Scientist: The target is a YkgJ family cysteine cluster protein from Planctomycetota.

Target sequence: MENHNSEKKQTVSREQLFSELKELYRLFEQDLSLINPCCNKCGSCCNFGKYDHVLYASSIEVDYLTHHVKVPDFDISEDVCPFLKNNKCDVRDYRMLSCRTFYCDEKHKEETQLLHEKYHRLIKALYNKYHLDWKYSPFLSQLK

Starting minibinder, 64 residues: NGRIRIRIPKKEDDLEEMRRIYKVVKKEVDKAAKELGYKAYPLFYFVDSDGYLVMQFRLRRIPQ

A model of the two together, with the target as the first chain:
């Protein structure tokens, strides 16, 4: 009996956190649309090794994604996002902030950097609000 | 082709100081890359949860 109420409160708090994160993603997409950066739709940025970068994400972003999507089996040494299918990202509304900011549009890099900073800090503020320990580290390592 | 990744301990979580450091680093990366026949494309910079300012640049050979 006692654990039932505790589990319900924890579930509601987690759902509130995810609801706030979803709203931050929605607001981000609105601001991003005003910049209107170009995307080549080639999937290259999801092959981290070939694109020459390490993708970072906050822990609540990874938790949000994995709450909604099953993680396929993958080999971390391949350095490829496990959700890359047919040169496209196989996840839709669950992408992390780093995936949404479009690394291939050099014309708008300064604007997208500022937008990334804004929402990065808003996501970090959720950790304070929900009394969570801040974690921002490589994405693929967090999926293991 | 390649990548440059610079990680330095942050002094403080100060956005203006991060931007100042980034501007200096980017200028030097661009200069060095050009001398070697490359263009440097910046990725996002940020402070990771270990307390390092991370700055990354993709290098691409300039066609002749």
């Amino acid at each position: 009996m006692e654990n039932h109420n505790s589990e319900k409160k924890q579930t509601v708090s987690r759902e509130q956190l995810f609801s706030e994160l979803k709203e931050l993603y929605r607001l981000f997409e609105q601001d991003l649309s005003l910049i209107n950066p170009c995307c080549n739709k080639c999937g290259s940025c999801c092959n981290f090794g070939k694109y020459d970068h390490v993708l970072y994400a906050s822990s609540i972003e990874v938790d949000y994604l994995t709450h909604h999507v099953k993680v396929p089996d993958f080999d971390i040494s391949e350095d490829v996002c496990p959700f890359l299918k047919n040169n496209k990202c196989d996840v839709r509304d669950y992408r992390m902030l780093s995936c949404r900011t479009f690394y291939c549009d050099e014309k708008h890099k300064e604007e997208t950097q500022l937008l990334h900073e804004k929402y990065h800090r808003l996501i970090k503020a959720l950790y304070n609000k929900y009394h969570l320990d801040w974690k921002y580290s490589p994405f693929l390592s967090q999926l293991k | 082709n390649g990548r440059i990744r610079i990680r330095i301990p942050k002094k403080e979580d100060d956005l203006e100081e991060m931007r100042r450091i980034y501007k200096v680093v980017k200028k030097e990366v661009d200069k060095a890359a050009k001398e070697l026949g490359y263009k440097a494309y910046p990725l996002f910079y940020f402070v990771d949860s270990d307390g390092y300012l991370v700055m990354q640049f993709r290098l691409r050979r300039i066609p002749q």

Where is the site?

Colleague: It spans target residues K50 to Y56, a mostly helical stretch from T101 to K124, and W134 to Y136. Every structure and binding outcome here is a computed prediction, not a measurement.

Scientist: Binder F46, in the third strand, rests against target Y56 and Y136. How does the replacement F46I look for binding?

Colleague: Very poor; predicted binding deteriorates sharply. The mutant cannot be placed reliably, so I can only infer that those tyrosines need a broad aromatic partner.

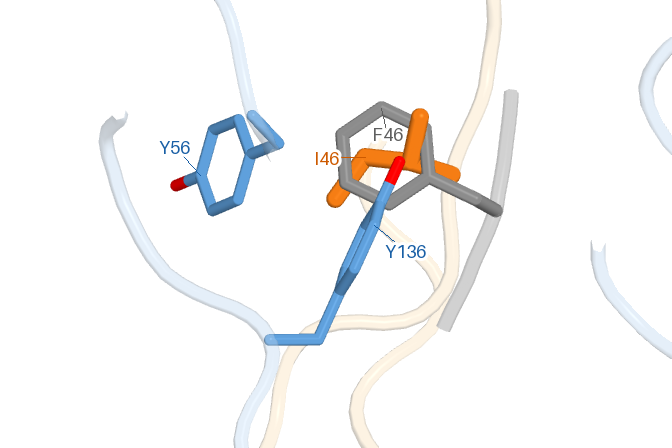
F46I beside target Y56 and Y136, with the old side chain gray, the new one orange and target residues blue. Throughout, dashed lines are the polar contacts of just the one model drawn; the description keeps to bonds found in a majority of the models.

Scientist: Binder R3, in the first strand, lies against target D52. How would binding shift with R3H?

Colleague: It is predicted to strengthen, so this mutant becomes the reference, the design we build on and compare against. Histidine also meets D52, leaving the gain unexplained.

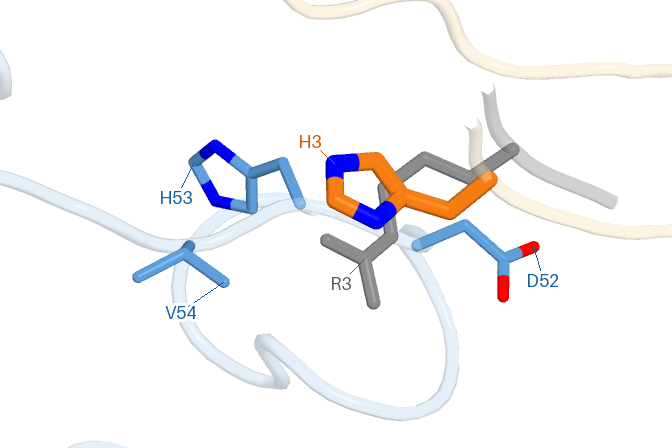
R3H near target D52, H53 and V54.

Scientist: Binder loop residue D14 has no lasting target contact. Does D14E favour binding or disfavour it?

Colleague: It strongly disfavours it in the model. Glutamate makes no stable contact either. Binder Y45 gains packing against target E117, while binder L43 and F44 lose target Y103, so any effect seems indirect.

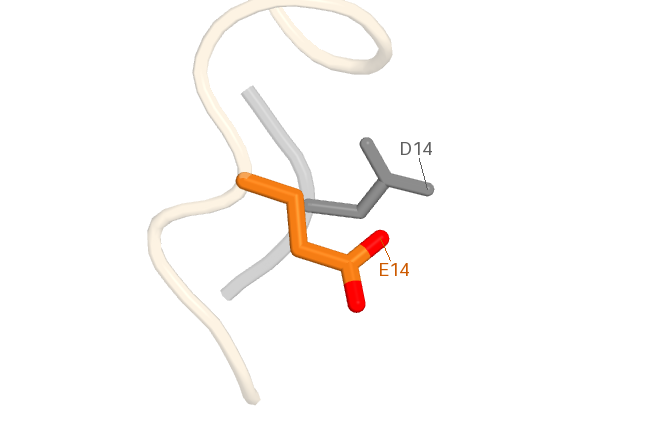
D14E, with no target residue close enough to draw.

Scientist: Binder loop residue F44 touches target T101, Y103, K109, T112 and Q113. If F44Q were the only difference from the reference, would binding remain the same?

Colleague: No, it is expected to decrease. Glutamine meets only target H116, and binder L43 shifts from target Y103 to F102. A polar amide probably suits this patch less well.

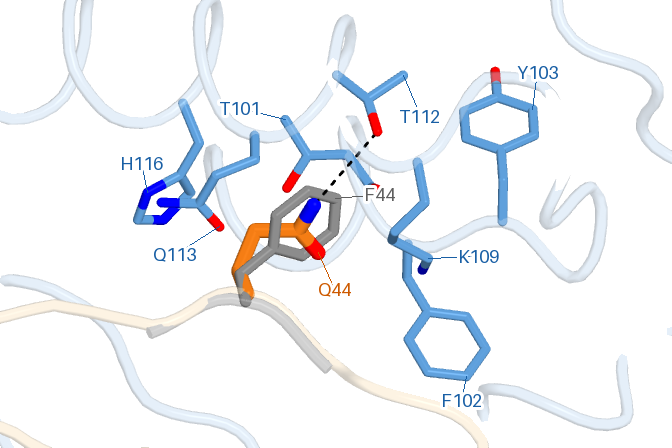
F44Q among target T101, Y103, K109, T112, Q113 and H116.

Scientist: Can I order F44Y, keeping the ring that makes those contacts, without worrying about losing binding?

Colleague: No, predicted binding drops steeply. Tyrosine contacts target H116 and hydrogen-bonds to target S98, while binder S49 loses its packing against target W134, K135 and Y136. Accommodating the hydroxyl may displace the binder.

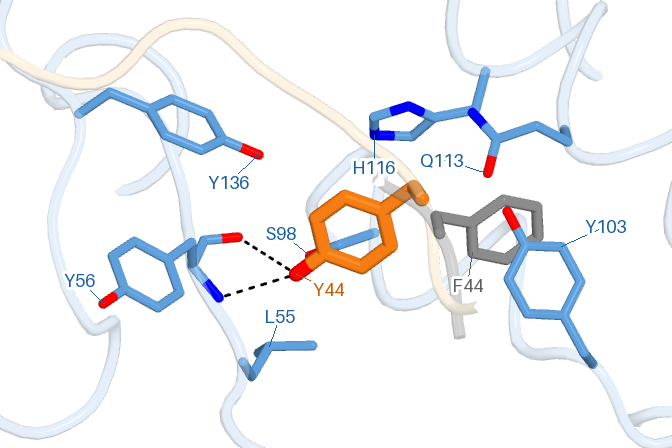
F44Y with target S98, Y103, Q113 and H116.

Scientist: Is F44L, at that same patch, tolerated without loss of affinity?

Colleague: Yes, and modelled affinity even improves, making this the reference. Leucine sits against target Q113 and H116. Binder L43 trades target Y103 for F102, and binder Y45 loses its hydrogen bond to target E117. A smaller, still nonpolar side chain apparently fits better.

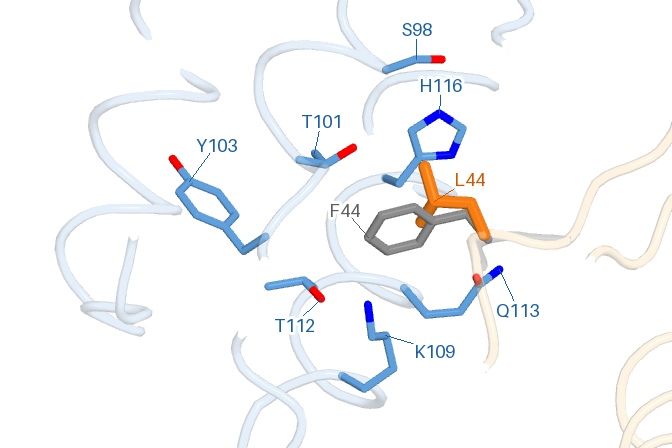
F44L with target T101, Y103, Q113 and H116.

Scientist: In the binder's first strand, R5 hydrogen-bonds to target Y56 and R7 grazes it. How do R5I and R7F look together?

Colleague: Promising: predicted binding improves, and both join the reference. Isoleucine brushes target V54 and Y56, and phenylalanine brushes that same tyrosine. Shedding charge beside a nonpolar surface may help, but neither replacement can be credited alone.

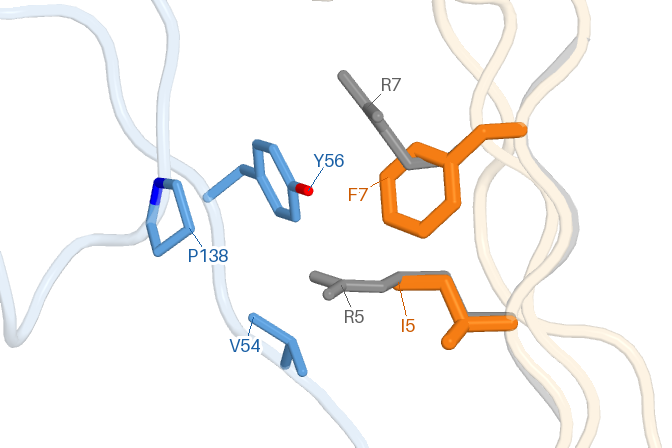
R5I and R7F near target V54, Y56 and P138.

Scientist: Binder D14 still lacks a stable contact. How would binding shift if this reference took on D14E?

Colleague: It is predicted not to shift, so D14 stays. Glutamate again finds no partner. Its earlier cost apparently depended on the rest of the binder.

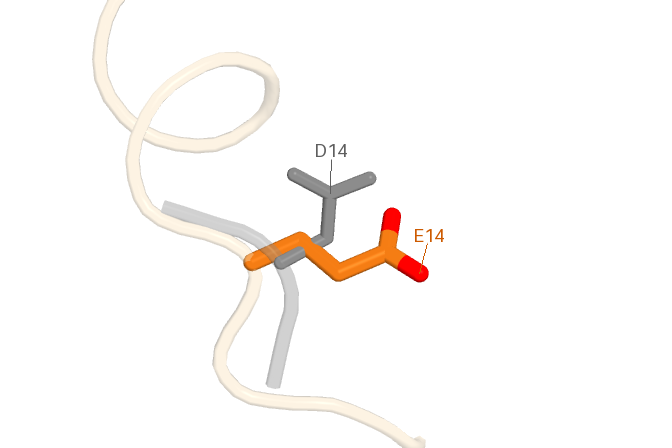
D14E, with no target residue in drawing range.

Scientist: Binder loop residue Y45 touches target Q113 and makes a backbone hydrogen bond to it. Binder R58, in the fourth strand, hydrogen-bonds to target Y51's backbone and lies against Y51 and D52. Does Y45K with R58E favour binding or disfavour it?

Colleague: It heavily disfavours predicted binding, and no dependable complex emerges. Glutamate might repel target D52, but the two effects cannot be separated.

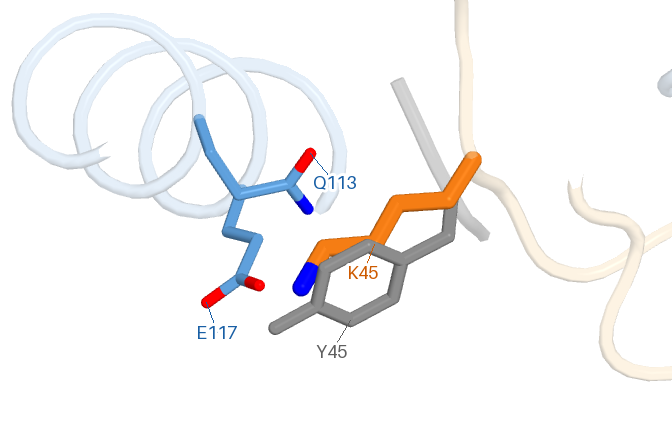
Y45K near target Q113 and E117, with the mutant laid onto the earlier design's pose.

Scientist: Binder M55, in the fourth strand, has no regular target partner. With only M55L changed, would binding remain the same?

Colleague: Yes, computed binding stays about level, and the reference stands. Leucine does not engage the target either, which probably explains it.

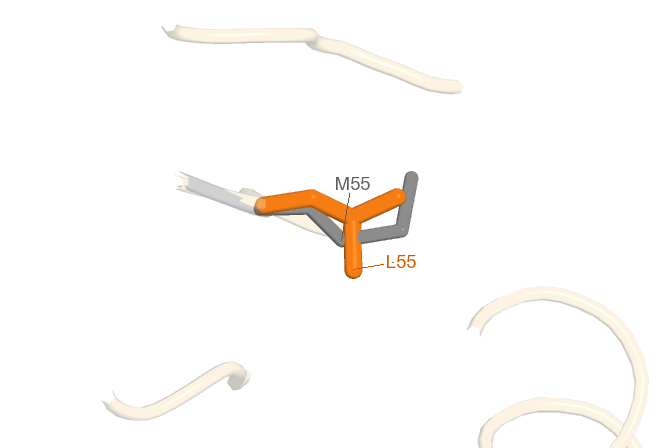
M55L, with no target residue near enough to show.

Scientist: On that strand, binder Q56 touches target V54 and hydrogen-bonds to its backbone, as R58 does with target Y51. Can I order Q56T with R58M without losing binding?

Colleague: No, expect a large drop. Threonine makes no lasting contact, and methionine only skims target Y51. Binder H3 loses target H53, binder R60 loses its bond to Y51, and binder D48 replaces binder V54 against target Y56. Losing hydrogen bonds to the target backbone probably loosens this edge.

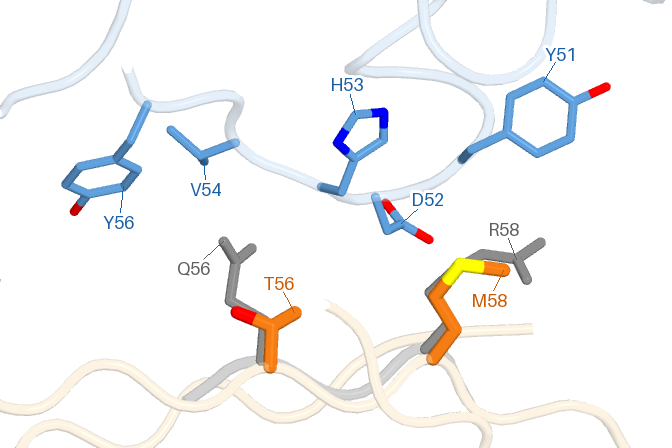
Q56T and R58M facing target Y51, D52, H53, V54 and Y56.

Scientist: Binder helix residue R19 forms a salt bridge with target E117. Binder loop residue S49 nestles against target W134, K135 and Y136, hydrogen-bonding to Y136's backbone. Is R19N with S49I tolerated without loss of affinity?

Colleague: No, much of the predicted affinity is lost, with no trustworthy placement. The cause could be the missing charge, crowding by isoleucine, or both.

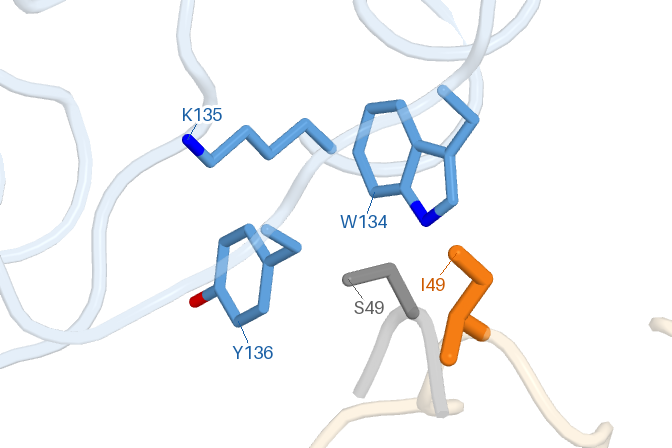
S49I beside target W134, K135 and Y136.

Scientist: Binder helix residue K34 makes no lasting target contact. How does K34E look?

Colleague: Unremarkable, with predicted binding essentially unchanged, so it is not kept. Glutamate also has no partner, presumably lying too far away to matter.

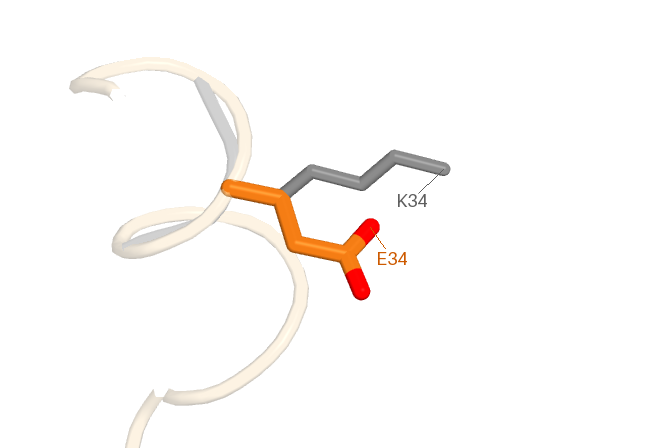
K34E, with no target residue close enough to appear.

Scientist: In the binder's helix, M18 touches target E117, while E28 has no stable contact. How would binding shift with M18K and E28I?

Colleague: It would hardly move in the model, so the reference stays. Lysine forms a salt bridge with E117 but approaches the positive target R121, which may cancel the benefit. Isoleucine finds no partner. Binder D13 gains a backbone hydrogen bond to R121, and binder L15 settles against E117.

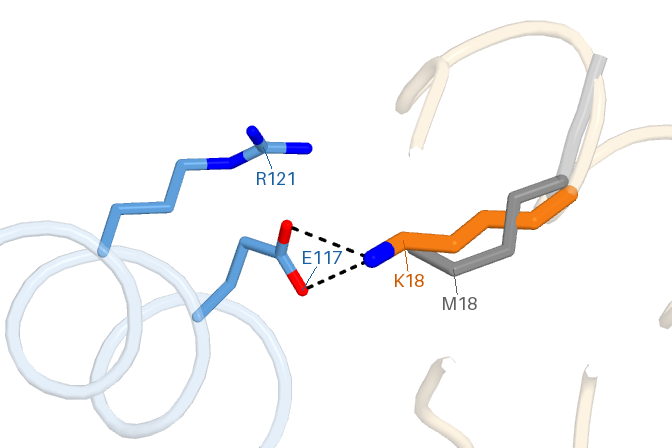
M18K near target E117 and R121.

Scientist: Binder R60, in the fourth strand, hydrogen-bonds to target Y51's backbone and forms a salt bridge with target D52. Does R60E favour binding or disfavour it?

Colleague: It disfavours it, by prediction. Glutamate keeps neither interaction, and binder R58 loses its bond to Y51 and its contact with D52. Repulsion between the acids is a likely reason.

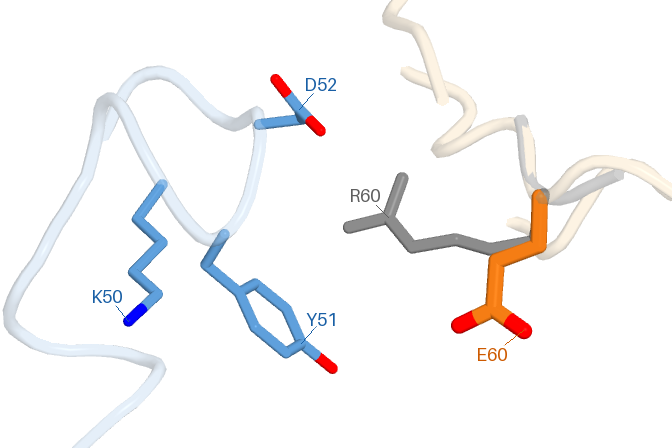
R60E near target K50, Y51 and D52.

Scientist: Binder helix residue L15 only grazes target E117 and R121. If L15P were the sole difference, would binding remain the same?

Colleague: Yes, roughly, in the prediction, and L15 stays. Proline grazes the same residues. It often breaks helices, but may be tolerated here because the helix is just beginning.

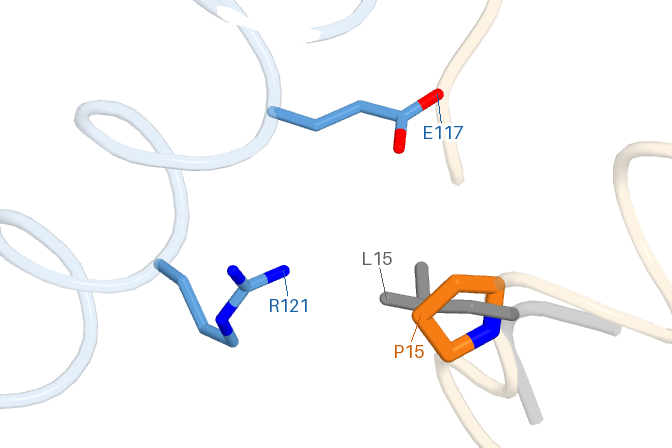
L15P beside target E117 and R121.

Scientist: Binder G2, in the first strand, lightly touches target D52. Can I order G2P without worrying about binding?

Colleague: No, binding is expected to drop. Proline loses that touch, while binder D48 gains contact with target Y56. The rigid ring may distort the strand, though the contacts do not settle it.

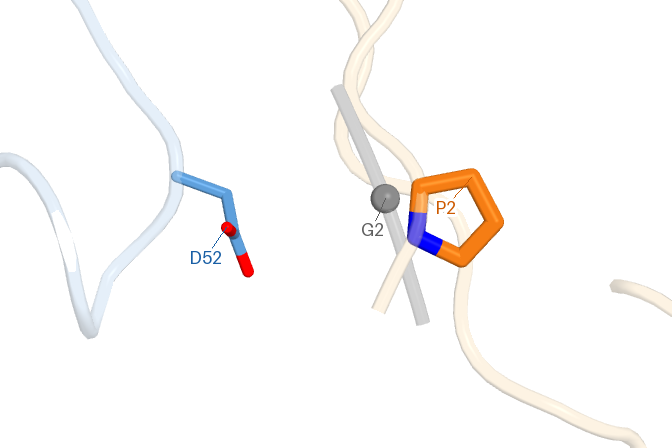
G2P near target D52.

Scientist: Binder Q56 hydrogen-bonds to the backbone of target V54. Is Q56D tolerated without loss of affinity?

Colleague: No, computed affinity falls greatly, and the binder has no reliable position. Aspartate is shorter, charged and cannot donate a side-chain hydrogen bond. Glutamine's reach and amide probably matter, which also fits the mutant containing Q56T.

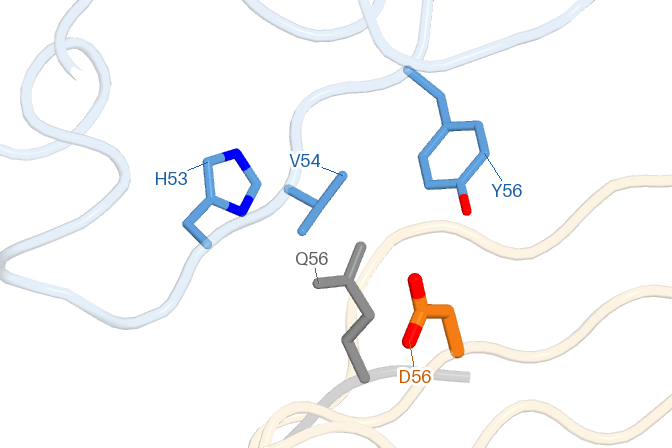
Q56D with target H53, V54 and Y56.

Scientist: Binder L44 contacts target T101, Q113 and H116, and binder F46 contacts target Y56 and Y136. How does L44S with F46V look?

Colleague: Very poor; predicted binding deteriorates badly, leaving no credible arrangement to inspect. Both replacements remove nonpolar surface, a plausible cause, although their shares are unknown.

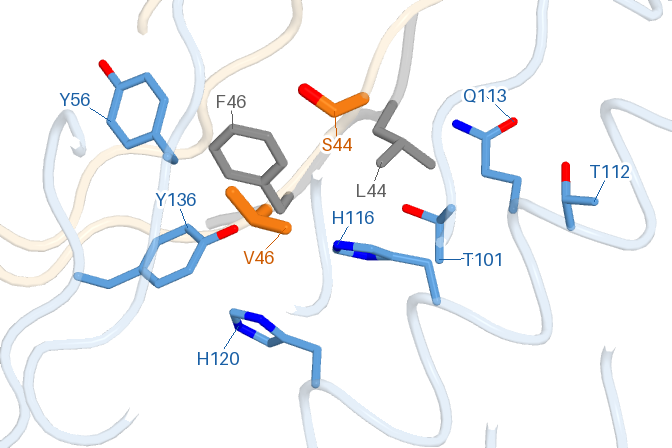
L44S and F46V among target Y56, T101, Q113, H116 and Y136.

Scientist: Which design comes out best overall?

Colleague: The one carrying R3H, R5I, R7F and F44L, which is predicted to bind far better than the start, with a confidently modelled interface.

Final sequence: NGHIIIFIPKKEDDLEEMRRIYKVVKKEVDKAAKELGYKAYPLLYFVDSDGYLVMQFRLRRIPQ

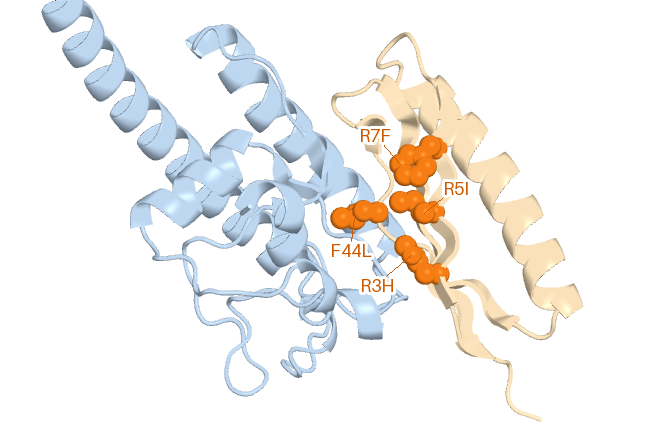
The whole final complex, with the target pale blue, the binder pale orange and side chains that differ from the start as orange spheres.

Scientist: So what does this target want from a binder?

Colleague: The predictions favour a nonpolar centre: leucine at binder position 44 against target T101, Q113 and H116, and phenylalanine at 46 against target Y56 and Y136. Along target Y51 to V54, they favour long hydrogen-bonding side chains, namely binder Q56, R58 and R60, with positive charge near target D52. They also prefer histidine at binder position 3, and isoleucine at 5 paired with phenylalanine at 7.

Binder R19, Y45 and S49 seem worth keeping for their bonds to target E117, Q113 and Y136, respectively, although they, like R58, change only in paired replacements. On the binder, the predictions argue against polar groups at 44, smaller branched residues at 46, acids at 56 or 60, and proline at 2. Replacements away from the interface bring no predicted gain, and D14E shows that they can still be costly in some backgrounds.